# Reshaping a minibinder against the ribonuclease VapC

Our target was the bacterial ribonuclease VapC: MIVVDTNVLVRLLVDDPGSGEQVRTARTRVKHAKQVFVPQVVQAETVWVLESAYGLDKTTIISILEHLARNQAFVLQHEASHQKALSAYRKGSADFADYLIWAQCEAAGHPLLTFDRRLARTAGVIGLGP

We began with this helical minibinder of 84 residues: SLPARMRRIVRRARRALARARTPEERLRVSSEALEELSRFEQDPEVREALERGEFSAGDYIEFMAAYIRLRREIRAALRAIAAR

Modelled complex:
Amino acid sequence: MIVVDTNVLVRLLVDDPGSGEQVRTARTRVKHAKQVFVPQVVQAETVWVLESAYGLDKTTIISILEHLARNQAFVLQHEASHQKALSAYRKGSADFADYLIWAQCEAAGHPLLTFDRRLARTAGVIGLGP
Amino acid sequence: SLPARMRRIVRRARRALARARTPEERLRVSSEALEELSRFEQDPEVREALERGEFSAGDYIEFMAAYIRLRREIRAALRAIAAR
């Protein structure tokens, strides 16, 4: 089992095949790995980079997140939180990372405070207003 | 095999994009390839194979990368057509 950081995962997803030896080496290591562990911070950062740097729409982001959850070759840190956050992300308009935070707060039984009106629509979240 | 079929779909899309010259051709090729990838992904047999672990992480990363590239190509082609 190997672990990928955000930069490696993003480059594997978006870099052209000819972008260099480093991307080719990373693809070879992932190809030969039985499983790839994806830390929850990497899940959140990857989504942010794909949205902000590459302009991917929400439908594409949801598809990527679903693929990571369905394929047994990927082992997601805190998988239950990932699935809960993804379910809320489909319905709401806040960032995926905010729904990951919310899912962790729900699991711990603690209220989440936010200034974000979009996130405040989520069950158990206390909006503080603008 | 399903991983081999997936790899063939990805390779066909790459070759078609390499040959496309105009934004209209790139839009058509990318849209057709994206539909093919989408149909493959939605196939119940493929979904079951994913759950059984028949796809390596590497195979699936290449699938996701192709999906991302095709969507970006469609956006770029539409912007180029609109700029005329």

The binder's fourth helix lay across a hydrophobic patch formed by the target's Leu12, Leu13, Leu56, Ile64 and Phe74. Polar target residues flanked it, with Asp57 and Thr60 at one end and His67, Arg70 and Asn71 at the other.

All the structures and binding effects here were computed, not measured. Each variant carried substitutions in the binder and was compared with the reference, the best design up to that point.

## Asparagine in place of Tyr60, valine in place of Ile68

Tyr60 hydrogen-bonded to the target's His67 and touched Phe74, while Ile68 rested on its Leu13, Leu56 and Ile64. The double change was neutral for predicted binding. Asn60 met the target's Asn71 and Phe74, and Val68 its Val14 and Leu56, so new contacts may have offset lost ones.

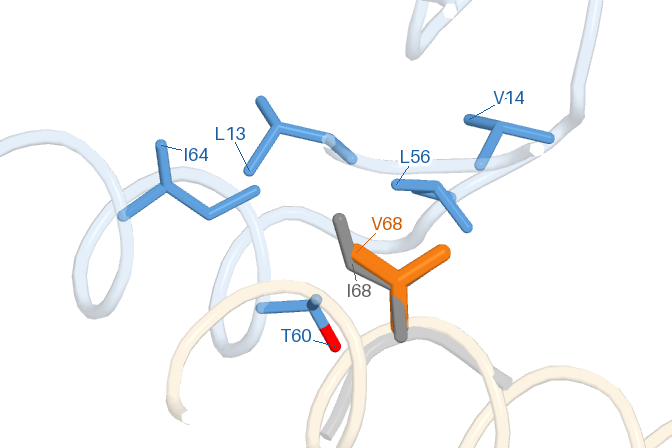
Valine in place of Ile68 near target Leu13, Leu56 and Ile64, with the old side chain gray, the new orange and target residues blue. Throughout, dashed lines are the polar contacts of just the one model drawn; some don't hold up in repeat predictions, and the text doesn't count them.

## Methionine in place of Leu50

Leu50, in the third helix, leaned on the target's Asn71. Probably, methionine left the binder holding on about as tightly, by the prediction. It found no lasting partner, suggesting that the leucine's contact had contributed little.

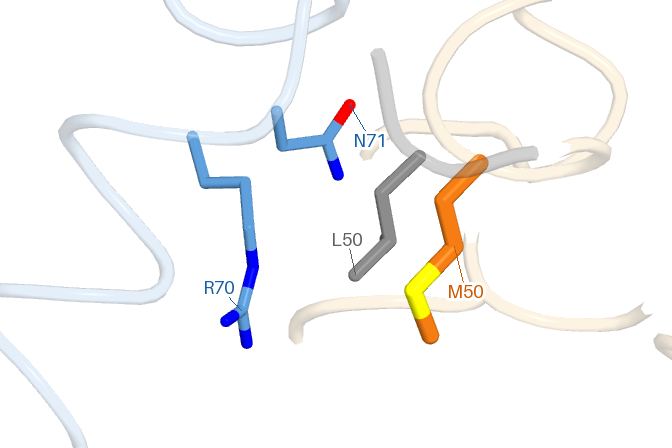
Methionine in place of Leu50, with target Arg70 and Asn71.

## Leucine in place of Arg71

Arg71 formed a salt bridge with the target's Asp57 and a hydrogen bond with Thr60. Under leucine, predicted affinity went down. The binder could not be placed reliably, but leucine's hydrocarbon side chain can supply neither interaction.

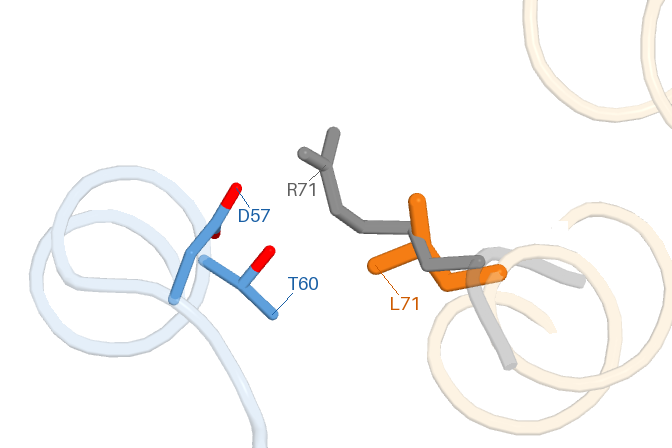
Leucine in place of Arg71, with target Asp57 and Thr60.

## Lysine in place of Arg71

Again, start from arginine's links to the target's Asp57 and Thr60. In this binder, lysine hardly altered predicted binding. It kept both the salt bridge and the hydrogen bond, so either long, positive side chain seemed to serve.

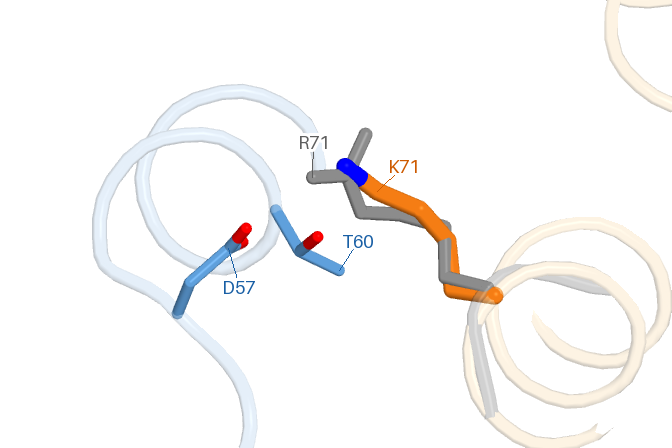
Lysine in place of Arg71, with target Asp57 and Thr60.

## Glutamate in place of Leu50, valine in place of Ile61, alanine in place of Ile68

Leu50 touched the target's Asn71, and both isoleucines sat on the hydrophobic patch. The triple change hurt predicted binding. Glu50 gained a salt bridge to the target's Arg70, but Val61 lost Phe74 and Ala68 only grazed the surface. Thinner hydrophobic packing plausibly outweighed the new charge pair.

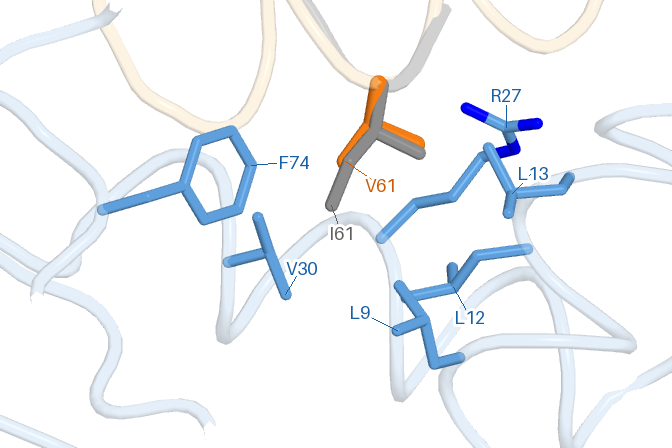
Valine in place of Ile61, with target residues including Leu12 and Phe74.

## Isoleucine in place of Arg47, methionine in place of Leu50, proline in place of Ala57

Arg47 sat near a like charge, the target's Arg70. Leu50 touched its Asn71, and Ala57 its Val36 and Phe74. Probably, the trio left the binder gripping more tightly, as modelled, and this variant became the reference.

Pro57, early in the fourth helix, nestled against the target's Ala33 through Val36 and Ala73, while Ile47 and Met50 made little contact. Broader packing and relief of charge repulsion could both have helped, though neither was tested alone.

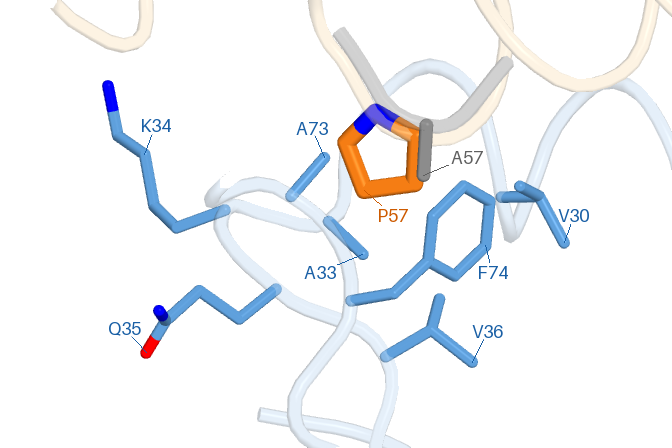
Proline in place of Ala57, with target residues including Ala33 through Val36 and Ala73.

## Glutamine in place of Arg71

In the new reference, Arg71 still paired with the target's Asp57 and touched Thr59 and Thr60. Under glutamine, computed affinity went down. The shorter, neutral side chain merely brushed Thr60, suggesting that polarity alone was insufficient.

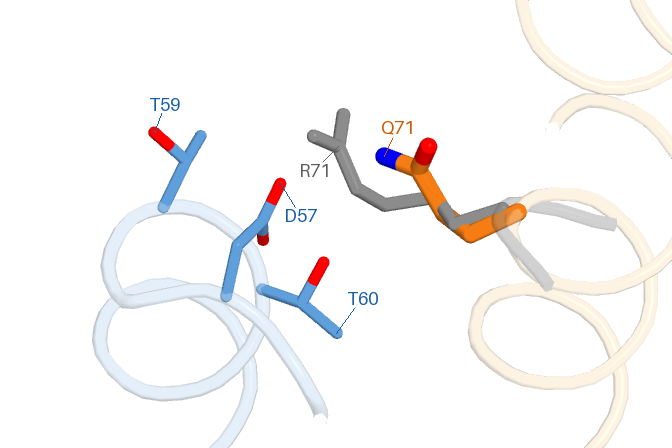
Glutamine in place of Arg71, with target Asp57, Thr59 and Thr60.

## Glutamine in place of both Arg71 and Arg75

Beside Arg71 and its salt bridge, Arg75 hydrogen-bonded to the backbone of the target's Gly55. In this binder, the two glutamines reduced predicted binding. Gln71 rested on the target's Thr60 and Gln75 scarcely reached Asp57. The backbone bond was gone, but losing Arg71 alone could explain the decline.

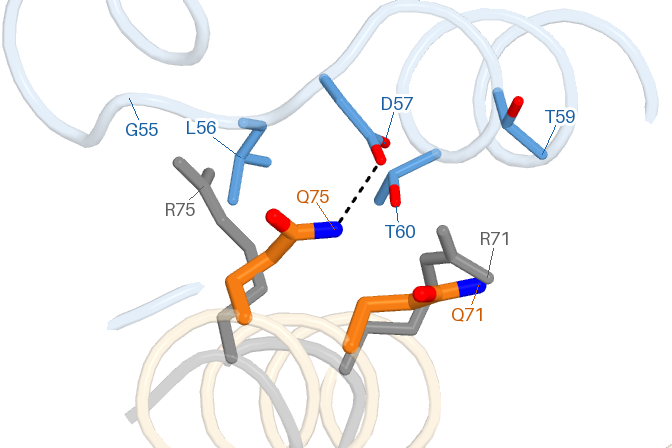
Glutamines in place of Arg71 and Arg75, with target Gly55, Asp57 and Thr60.

## Aspartate in place of Glu41, leucine in place of Arg71

Glu41, in the second helix, engaged the target's His67 and Arg70, while Arg71 held Asp57. The paired change hurt predicted binding badly. No dependable pose emerged, although a shorter acid and an uncharged leucine might have loosened both polar ends at once.

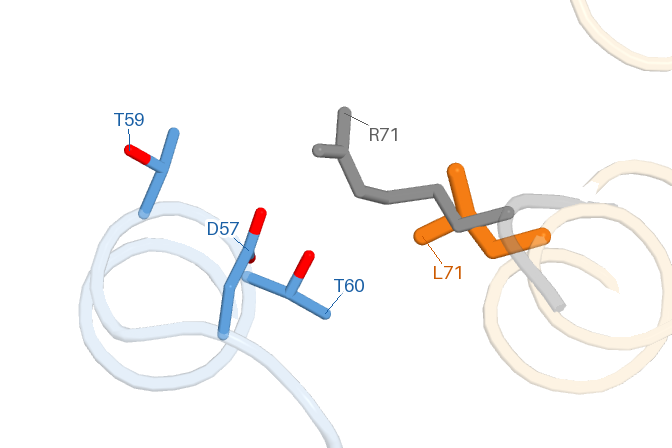
Leucine in place of Arg71, with target Asp57, Thr59 and Thr60.

## Serine in place of Tyr60

Tyr60 now lay against the target's His67, Asn71 and Phe74. Probably, serine left the binder attached more tightly, going by the prediction, and it was carried forward.

Ser60 hydrogen-bonded to the target's Asn71 and still touched Phe74. Meanwhile, Ile47 gained contact with the target's Arg70, and Met50 with its His67 and Asn71. Removing the bulky ring may have let the third helix settle closer.

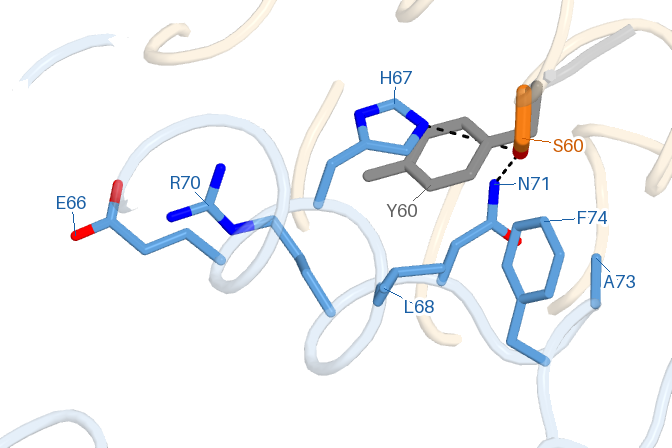
Serine in place of Tyr60, with target residues including His67, Asn71 and Phe74.

## Leucine in place of Met64, lysine in place of Arg71

Met64 reached the target's Leu13, Ile64, His67, Leu68 and Phe74, and Arg71 bridged to Asp57. Under this pair, predicted affinity went up, giving us a new reference.

Leu64 kept only the target's Leu13, Ile64 and His67, and Lys71 touched Thr60 without a salt bridge, so the contacts did not explain the gain. Lysine's earlier neutrality hinted at the less flexible leucine, but that test used a different background.

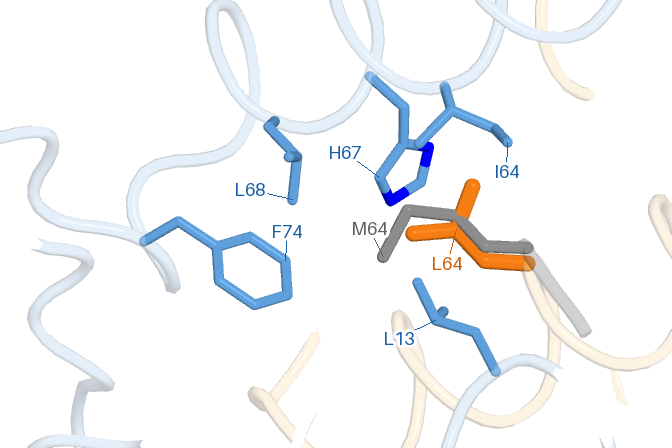
Leucine in place of Met64, with target Leu13, Ile64, His67, Leu68 and Phe74.

## Tyrosine in place of Phe63, arginine in place of Lys71, methionine in place of Arg72

Phe63 touched the target's His67, and Lys71 its Thr60. Arg72 paired with the target's Asp16 and leaned on Tyr54. In this binder, the three substitutions left predicted binding about level. Tyr63 kept its partner, Arg71 hydrogen-bonded to the target's Thr60, and Met72 moved onto Leu56, perhaps compensating for the lost salt bridge.

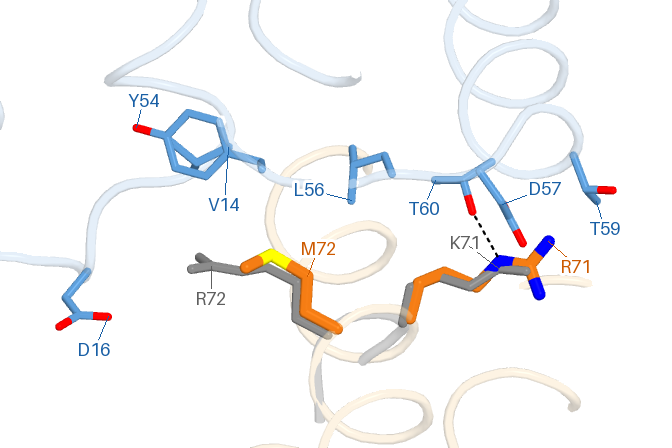
Arginine and methionine in place of Lys71 and Arg72, with target residues including Asp16, Leu56 and Thr60.

## Arginine in place of Met50, phenylalanine in place of Leu64

Met50 by now spanned the target's His67, Arg70 and Asn71, with a backbone bond to Gln72, and Leu64 sat on the hydrophobic patch. The change hurt predicted binding severely. Phe64 reached more target residues, but Arg50 retained only His67. Crowding by the ring, or repulsion from the target's Arg70, could have been responsible.

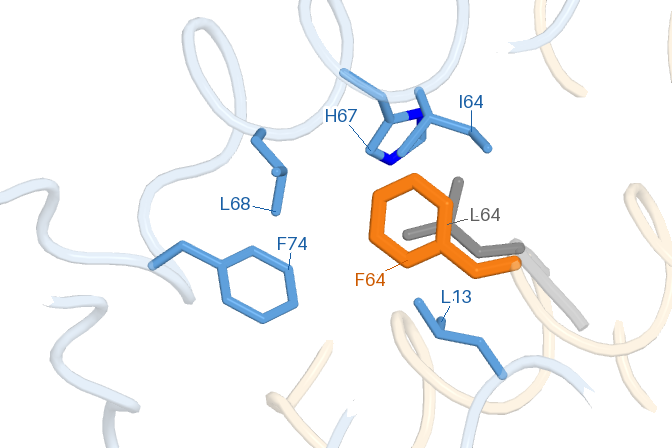
Phenylalanine in place of Leu64, with target Leu13, Ile64, His67, Leu68 and Phe74.

## Serine in place of Glu51, lysine in place of Pro57, methionine in place of Ile61

Glu51 skimmed the target's Arg70 and Gln72, Pro57 fitted against its Ala33 through Val36, and Ile61 covered its Leu12 and Phe74. Probably, these substitutions left the binder far more weakly attached, as computed. It shifted to another pose, contacting the target's Phe37, Gln104, Cys105 and Ala107. The longer side chains at 57 and 61 may not have fitted the original site.

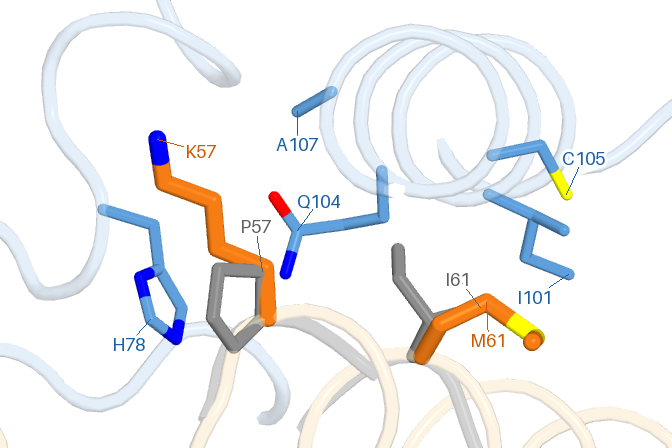
Lysine and methionine in place of Pro57 and Ile61, with the old binder laid onto the new pose near target Gln104, Cys105 and Ala107.

## Phenylalanine in place of Tyr67

Tyr67 lay on the target's Thr60 and Ser63, hydrogen-bonding to the serine. Under phenylalanine, predicted affinity held roughly steady. The ring kept both contacts, so the hydroxyl seemed dispensable.

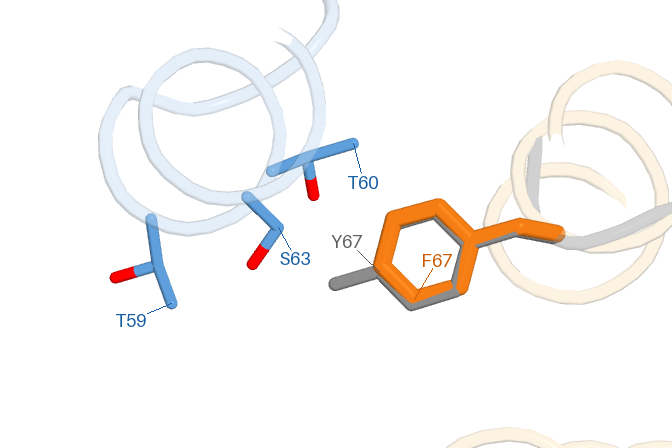
Phenylalanine in place of Tyr67, with target Thr59, Thr60 and Ser63.

## Valine in place of Ser60, isoleucine in place of Ala65

Ser60 hydrogen-bonded to the target's His67 and Asn71, and Ala65 touched its Leu13. In this binder, the pair sharply reduced predicted binding. Val60 touched the target's Asn71 and Phe74 without those bonds, and Ile65 added Leu12. Either the lost bonds or the added bulk might have been costly.

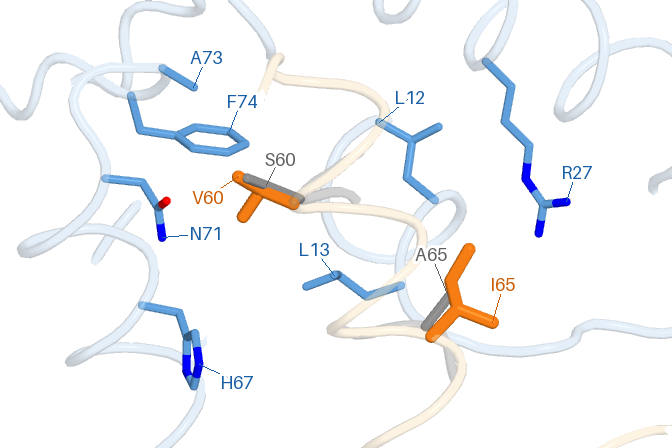
Valine and isoleucine in place of Ser60 and Ala65, with target residues including Leu12, Leu13, His67 and Asn71.

## Tyrosine in place of Arg72

Arg72 engaged the target's Asp16 and Tyr54. The tyrosine change hurt predicted binding. Tyr72 found no consistent partner, although the binder's Arg69 took over the salt bridge. Since methionine had been tolerated in combination, the trouble may have been a rigid ring that failed to pack.

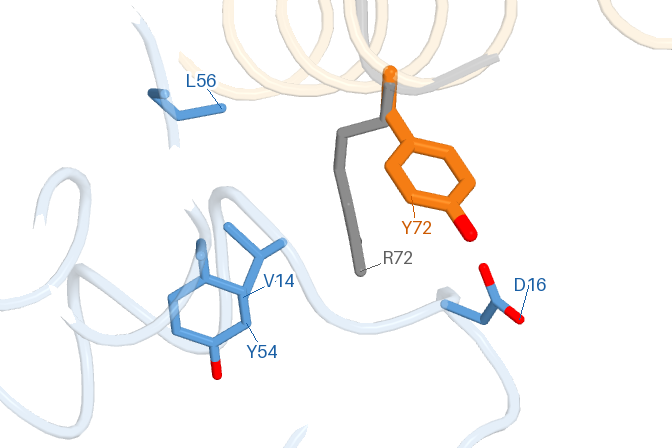
Tyrosine in place of Arg72, with target Val14, Asp16, Tyr54 and Leu56.

## Threonine in place of Val10

Val10, in the first helix, had no regular contact with the target. Probably, threonine left the binder bound more tightly, according to the prediction, and it joined the reference. Thr10 made no contact either. Leu64 traded the target's Ile64 for Phe74, and Arg72 gained Leu56, but these distant shifts offered no clear explanation.

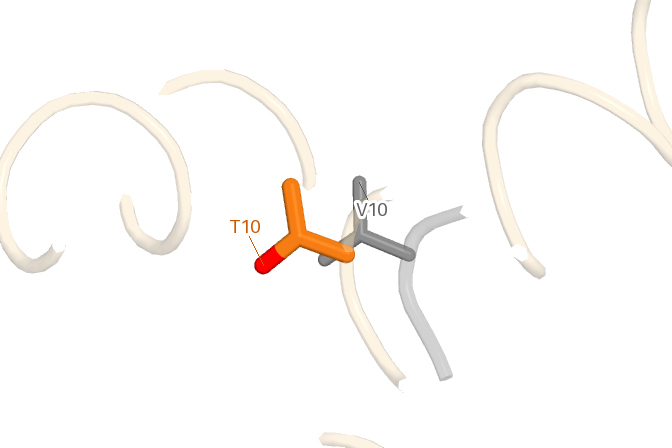
Threonine in place of Val10, with no target residue close enough to draw.

## Valine in place of Pro57

Pro57 sat against the target's Ala33 through Val36 and Ala73. Under valine, predicted affinity went down. Val57 gained the target's Val30 but lost Ala33 and Lys34, while Ile61 and Leu64 slipped off Phe74. Proline's compact, rigid ring apparently seated this end of the helix better.

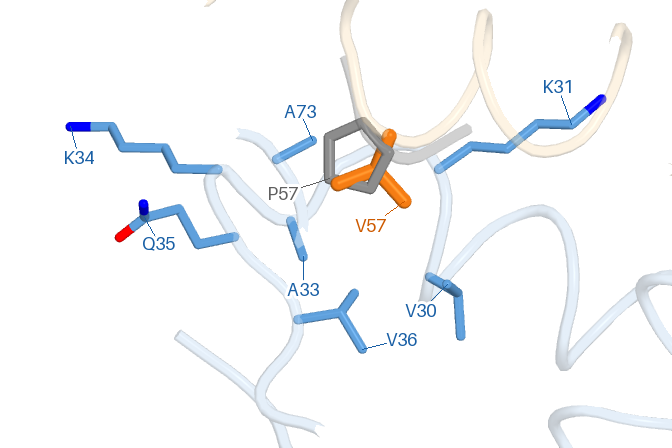
Valine in place of Pro57, with target Val30, Ala33 through Val36 and Ala73.

## What this target wanted

The best design was the variant that introduced Thr10: SLPARMRRITRRARRALARARTPEERLRVSSEALEELSRFEQDPEVIEAMERGEFSPGDSIEFLAAYIRLKREIRAALRAIAAR

It also carried Ile47, Met50, Pro57, Ser60, Leu64 and Lys71. Its interface was modelled with confidence, and its predicted binding was far better than the starting design's.

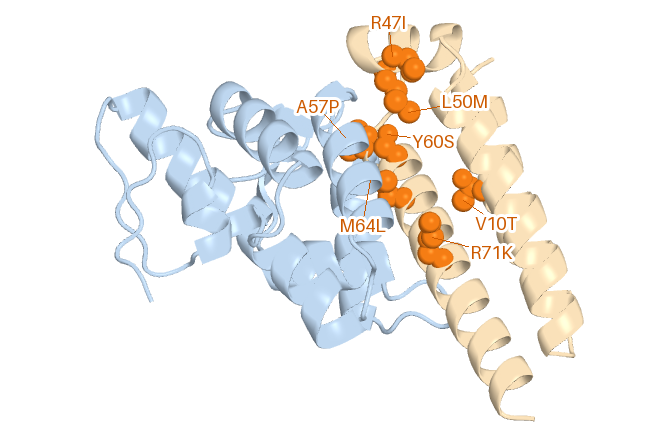
The final complex, with the target pale blue, the binder pale orange and substituted side chains as orange spheres.

So what did the predictions favor? The fourth helix carried most of the interface, with medium-sized aliphatic residues at binder positions 61, 64 and 68 covering the hydrophobic patch. Proline suited position 57, small, polar serine suited 60, and either tyrosine or phenylalanine served at 67. Position 71 wanted a positive charge near the target's Asp57, even without a steady salt bridge. Near the target's Arg70, the best design kept Glu41 and had uncharged residues at 47 and 50.

The predictions argued against leucine or glutamine at 71, tyrosine at 72 and valine at 57. Less certainly, because those substitutions came in groups, they also argued against shrinking 61 and 68 together, adding bulk at 64 or 65, and placing a positive charge at 50.